Target, FAD assembly factor SdhE from Methylococcaceae: MSKTDKQLRWRCRRGSREMELMLMGYLEHGYQHAPAAVQTAFRRLLELPEDQLQRCLLGQQSGIDAELAALVQQIRTAFSAGA

Starting antibody Fv, numbered sequentially along each chain: VH: EVQLVESGAEVKKPGSSVKVSCMASGGTFSHSAFSWVRQAPGQGLEWMGGIKAKSGTTNYAQKFQGRVTITADASTSTVYMELSSLRSEDTAVYYCARRELIYDPGSPLKVKVVWGQGTTVTVSS VL: QSALTQPASLSGSPGQSITISCSGSSSNIGRYDFVSWYQQHPGKAPKLIIYDVNKRPSGVSDRLSGSKSGTTASLTISGLQAEDEADYYCSSLASGGRWVFGGGTKLTVL

All structures and binding outcomes here are computed predictions, not measurements.

## Round 1

Problem: Is VH T58A + VH L109P + VL W99R predicted to bind better than the starting design?

Solution: No, far worse. Originally, the VH T58 backbone hydrogen-bonds to target R17, VH L109 grazes Q74, T77 and A78, and VL W99 packs against F79, G82 and A83. The variant cannot be placed reliably, and no single mutation can be blamed.

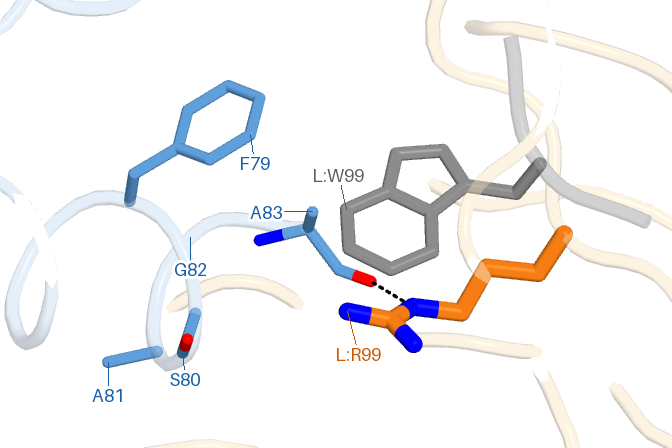
VL W99R beside target F79 to A83, with the old side chain gray, the new orange and target residues blue. Throughout, dashed lines are the polar contacts of just the one model drawn; only those that persist from model to model count as bonds in the text.

## Round 2

Problem: We need at least to match the starting design. Does VL F34Y clear that bar?

Solution: No, it is predicted to fall short. VL F34, in CDR-L1, nestles among target M22, R76, F79 and S80. Tyrosine leaves the binding pose uncertain, perhaps because its hydroxyl finds no partner in this partly greasy site.

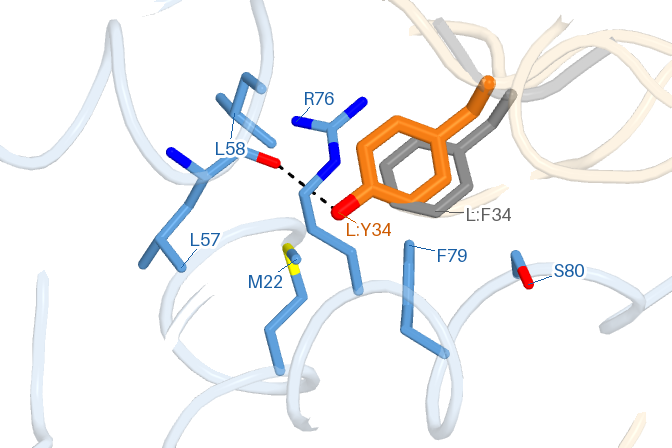
VL F34Y with target M22, R76, F79 and S80.

## Round 3

Problem: With VH R99N + VH K110Q + VL D33Q as the only changes, would binding stay the same?

Solution: Yes, it is predicted to stay about level. In CDR-H3, VH N99 trades arginine's hydrogen bonds to the target A78 and S80 backbone for one to A81, while VH 110 makes no lasting contact either way. VL Q33 loses a bond to target R76 but keeps the backbone pairing with L58, which needs no particular side chain. The starting design stays.

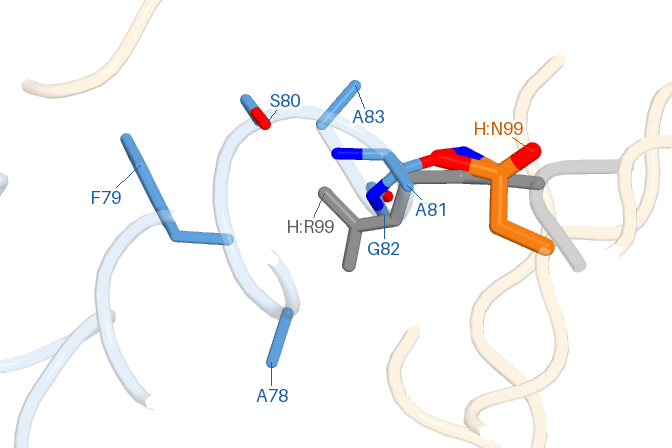
VH R99N with target A78 to A83.

## Round 4

Problem: Does VH P105L + VH L109F + VL R98H outperform the starting design?

Solution: Yes, it is predicted to bind better and becomes the best design so far. VH P105 had no stable contact, whereas leucine reaches target V38, L71 and Q74. VH F109 rests on T77, which leucine only brushed, and VL 98 remains out of contact. Extra nonpolar packing by CDR-H3 plausibly helps, though the mutations share the credit.

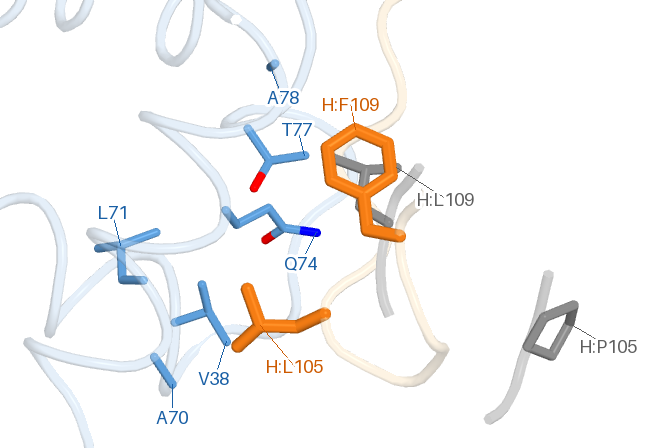
VH P105L and VH L109F with target V38, L71, Q74 and T77.

## Round 5

Problem: Is VH K52D predicted to improve on the best design so far?

Solution: Yes, it is predicted better and is carried forward. In CDR-H2, lysine lay against target G25 and H29. Aspartate keeps the H29 packing and adds a hydrogen bond, suggesting that a short acceptor suits this histidine. Elsewhere, VH W47 and VL F101 gain contact with the target's terminal A83, although VH S55 loses its bond to E28.

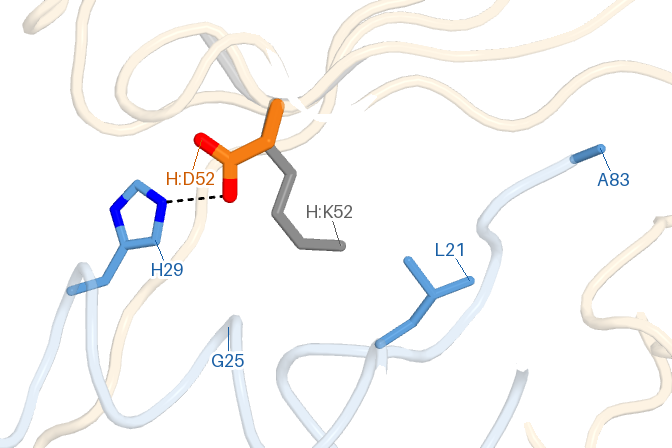
VH K52D with target G25 and H29.

## Round 6

Problem: Is VL A94S at least as good as the best design so far?

Solution: Yes, it is predicted to match it, but is not kept. This CDR-L3 alanine only skims target E18, and serine makes no lasting contact, so little seems at stake.

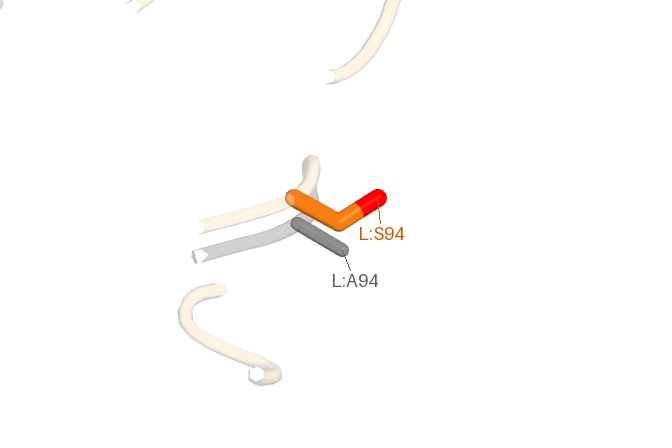
VL A94S, with no target residue close enough to draw.

## Round 7

Problem: If VL W99R were the only difference, would binding remain the same?

Solution: No, it is predicted to decrease. The CDR-L3 tryptophan covers target F79, G82 and A83. Arginine hydrogen-bonds to the F79 backbone but packs only against A83. The new bond apparently cannot replace a broad ring against this largely nonpolar tail.

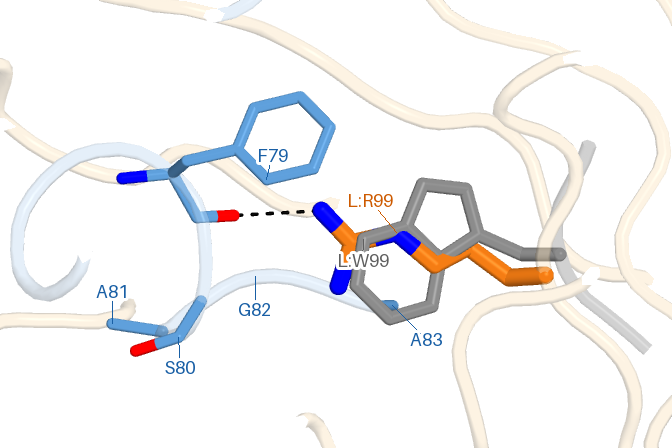
VL W99R with target F79, G82 and A83.

## Round 8

Problem: Does VH T58F + VH R99Q + VH V113L + VL W99Y outperform the best design so far?

Solution: No, it is predicted to underperform badly. VH F58 loses the backbone bond to target R17, VH Q99 keeps the bond to A78 but not S80, and VH 113 still just grazes A81. VL Y99, like arginine, exchanges tryptophan's broad packing for a bond to the F79 backbone. That probably contributes, but the effects cannot be separated.

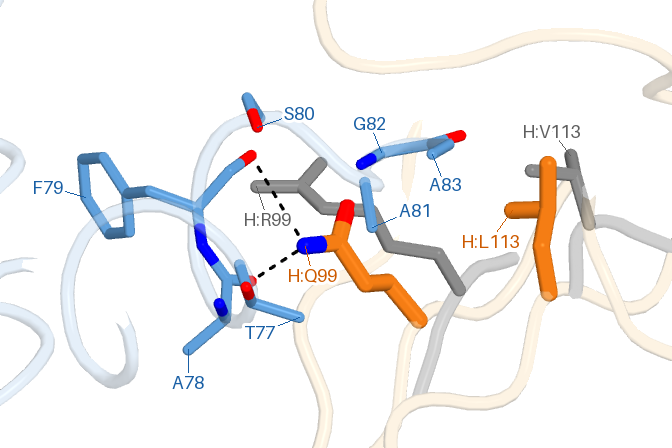
VH R99Q and VH V113L with target A78, S80, A81 and G82.

## Round 9

Problem: Is VH S30R + VH E100S + VH I102L + VH L105H predicted to be the better binder?

Solution: Yes, it is predicted better and becomes the best design so far. VH L105 lay against target V38, A70 and Q74. Histidine, both flat and polar, instead hydrogen-bonds to Y26 and packs against Y26, G30, A34 and P35. The other three positions have little or no contact before or after, although VH H31 gains a bond to target H29 and the VH S107 backbone one to Q74. VH H105 is the likeliest contributor, but is not tested alone.

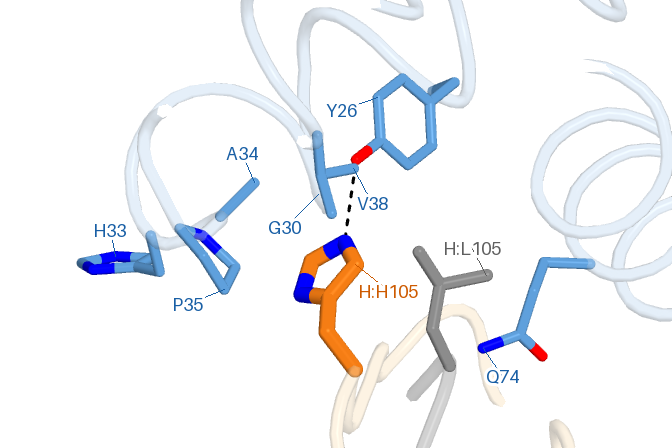
VH L105H with target Y26, G30, A34, P35 and V38.

## Round 10

Problem: We need to equal the best design so far. Does VH H31Y manage it?

Solution: Yes, it is predicted to match it, and is not adopted. In CDR-H1, tyrosine gives up histidine's hydrogen bond and packing with target H29, while VL D52 regains a bond to S80. Either the changes offset each other or the lost contact matters little.

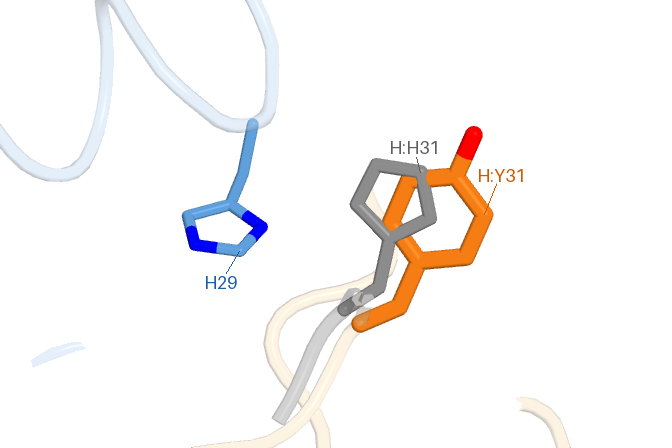
VH H31Y with target H29.

## Round 11

Problem: Would VH K54H + VH P108T + VL S36V leave binding unchanged?

Solution: No, it is predicted to drop sharply. VH K54 bonded to the target E28 backbone and packed against H29. Histidine still bonds to E28 but leaves H29, and VH D52 now sits near the like-charged E28. VH T108 loses proline's faint touch on Q74, and VL V36 replaces serine's bond to the S80 backbone with packing on S80 and A83. Charge repulsion and the lost bond may both hurt.

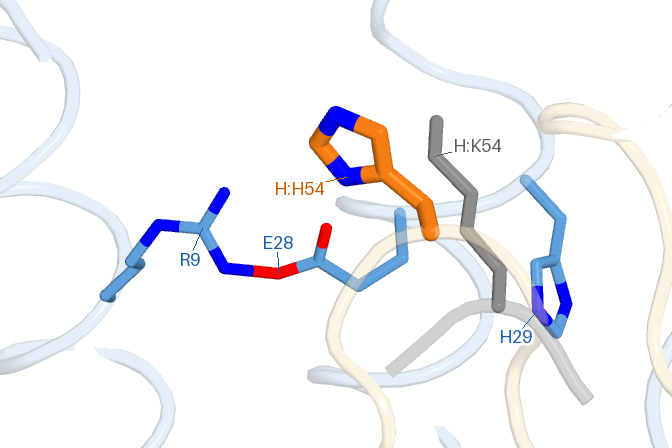
VH K54H with target E28 and H29.

## Round 12

Problem: Does VH R99Y + VL R31F + VL W99Q outperform the best design so far?

Solution: No, it is predicted far worse, with no dependable pose. VL R31 only brushed target L58 and Q60, but VH R99 bonded to the A78 backbone and VL W99 covered F79, G82 and A83. Replacing both of these at once probably loosens the hold on the target's tail.

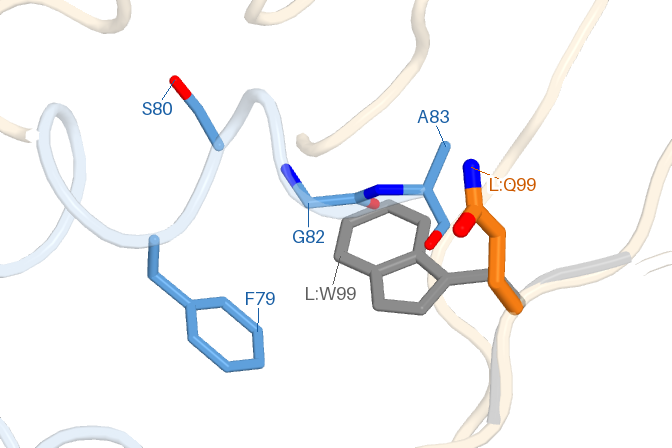
VL W99Q, laid onto the earlier design's pose, with target F79, G82 and A83.

## Round 13

Problem: Is VL F34W predicted to be the better binder?

Solution: No, it is predicted comparable and is not kept. Tryptophan preserves phenylalanine's contacts, reaches target L58 and bonds to the R76 backbone, while VL D33 loses its bond to R76. Since a larger ring fits, tyrosine's setback, seen in an earlier design, more likely reflects its hydroxyl than its bulk.

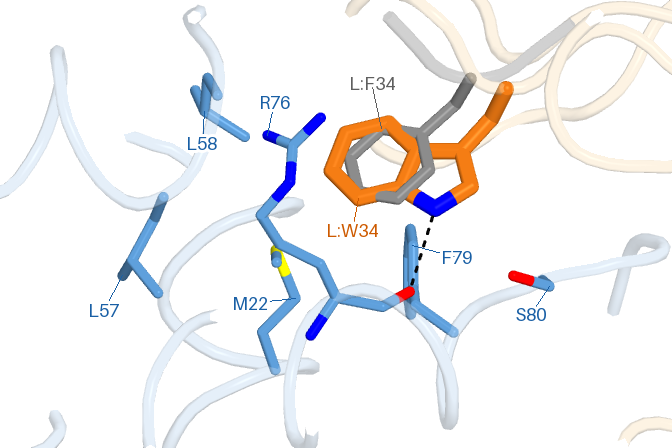
VL F34W with target M22, L58, R76, F79 and S80.

## Round 14

Problem: The bar is the best design so far. Does VH N59S + VH S107G + VL G97N clear it?

Solution: No, it is predicted to fall far short. VH S59 loses asparagine's packing against target L21, VH G107 loses the backbone bond to Q74, and VH T58 lets go of R17. VL N97 keeps its backbone bond to E18 and adds packing on E18 and L21, apparently too little to compensate.

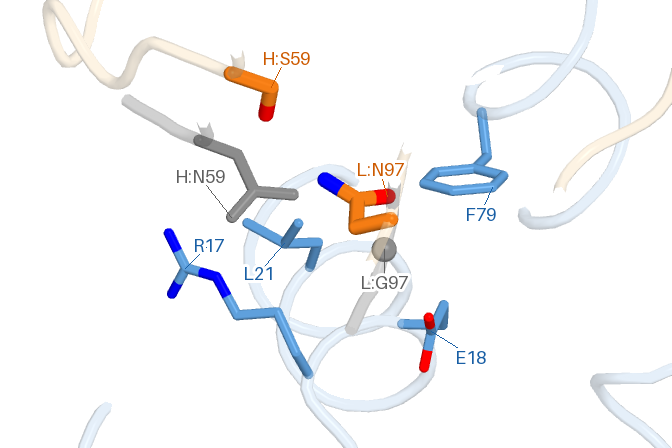
VL G97N and VH N59S with target R17, E18 and L21.

## Round 15

Problem: With only VH T58Q + VL Y51S + VL K55H changed, would binding remain the same?

Solution: Yes, it is predicted to hold about level, and the mutations are not retained. VH Q58 preserves the bond to target R17, which uses the binder's backbone. Framework VL Y51 only grazed T77 and S80, and VL K55 only Q73, so losing some of those touches seems to cost little.

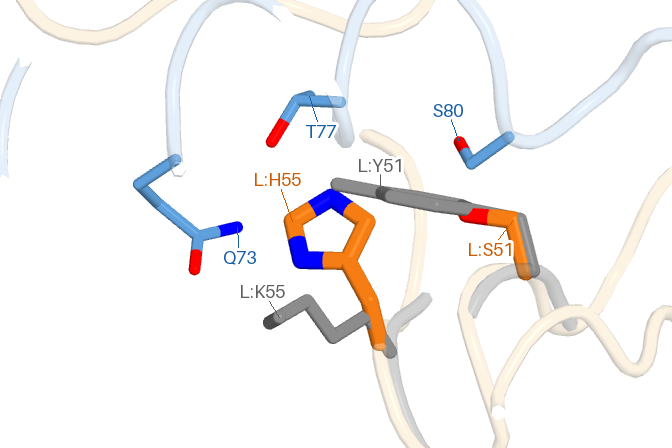
VL Y51S and VL K55H with target Q73, T77 and S80.

## Round 16

Problem: Does VH L101H + VH D104Q + VL D33Y + VL G96H outperform the best design so far?

Solution: No, it is predicted far worse and cannot be positioned reliably. Beforehand, VH L101 packs against target H29 and VH D104 skims Q74, while the VL D33 and VL G96 backbones bond to L58 and E18 respectively. Bulky rings might disturb these close approaches, but no contacts are available to confirm it.

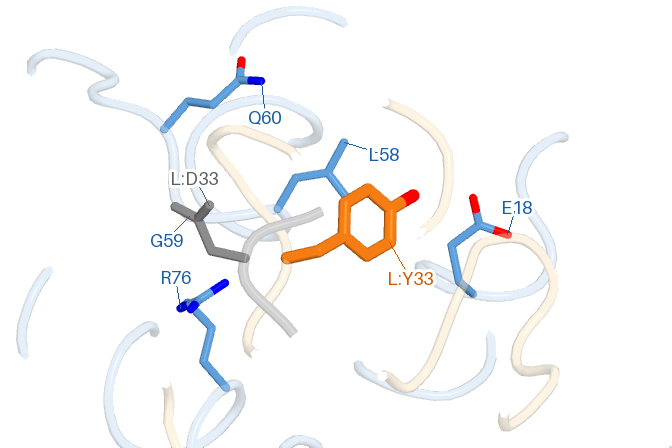
VL D33Y, laid onto the earlier design's pose, with target L58, G59 and R76.

## Round 17

Problem: Is VH N59G + VH L101P + VL D52E predicted to be the better binder?

Solution: No, it is predicted far worse. In CDR-L2, the longer VL E52 turns faint contacts into a salt bridge with target R76 and hydrogen bonds to Q73 and T77. However, VH G59 abandons L21, VH P101 abandons H29, and VH S107 loses its bond to Q74. Those losses, perhaps with proline reshaping CDR-H3, seem to outweigh the new bonds.

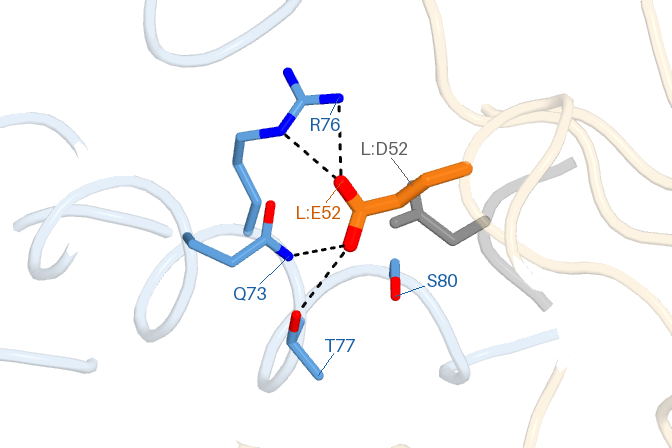
VL D52E with target Q73, R76, T77 and S80.

## The resulting design

The best design overall comes from round 9 and is predicted to bind far better than the start, with a confidently modelled interface. It carries VH S30R + K52D + E100S + I102L + P105H + L109F, together with VL R98H.

Its sequence: VH: EVQLVESGAEVKKPGSSVKVSCMASGGTFRHSAFSWVRQAPGQGLEWMGGIDAKSGTTNYAQKFQGRVTITADASTSTVYMELSSLRSEDTAVYYCARRSLLYDHGSPFKVKVVWGQGTTVTVSS VL: QSALTQPASLSGSPGQSITISCSGSSSNIGRYDFVSWYQQHPGKAPKLIIYDVNKRPSGVSDRLSGSKSGTTASLTISGLQAEDEADYYCSSLASGGHWVFGGGTKLTVL

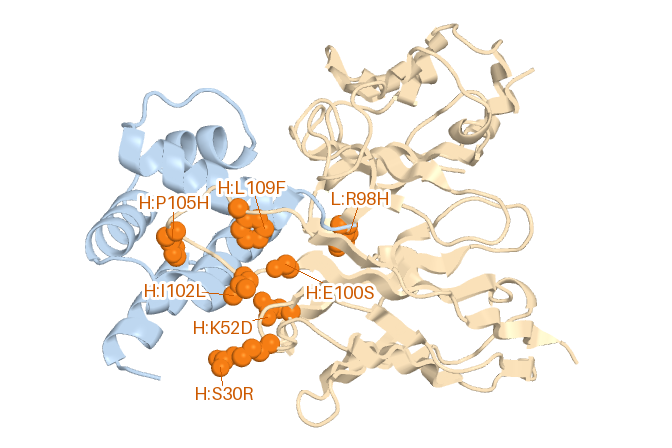
The final complex, target pale blue and binder pale orange, with side chains that differ from the start as orange spheres.

The predictions favor aromatic cover for target F79 and its surroundings: tryptophan at VL 99, and phenylalanine or tryptophan at VL 34. At target H29 they favor a short acceptor, aspartate, at VH 52. In CDR-H3, histidine at VH 105 against Y26 and phenylalanine at VH 109 against T77 and A78 appear useful, though each arrives with other mutations.

The models also favor preserving the backbone bonds from VH 58 to target R17, VH 107 to Q74, VL 33 to L58, and VL 96 and 97 to E18. Glutamine appears tolerated at VH 58 and VL 33. On evidence from combined mutations only, VH K54, VH N59, VH L101 and VL S36 are best left alone.

They disfavor arginine at VL 99, tyrosine at VL 34 and, more tentatively, crowding an acid against target E28 or giving up established packing for new polar bonds.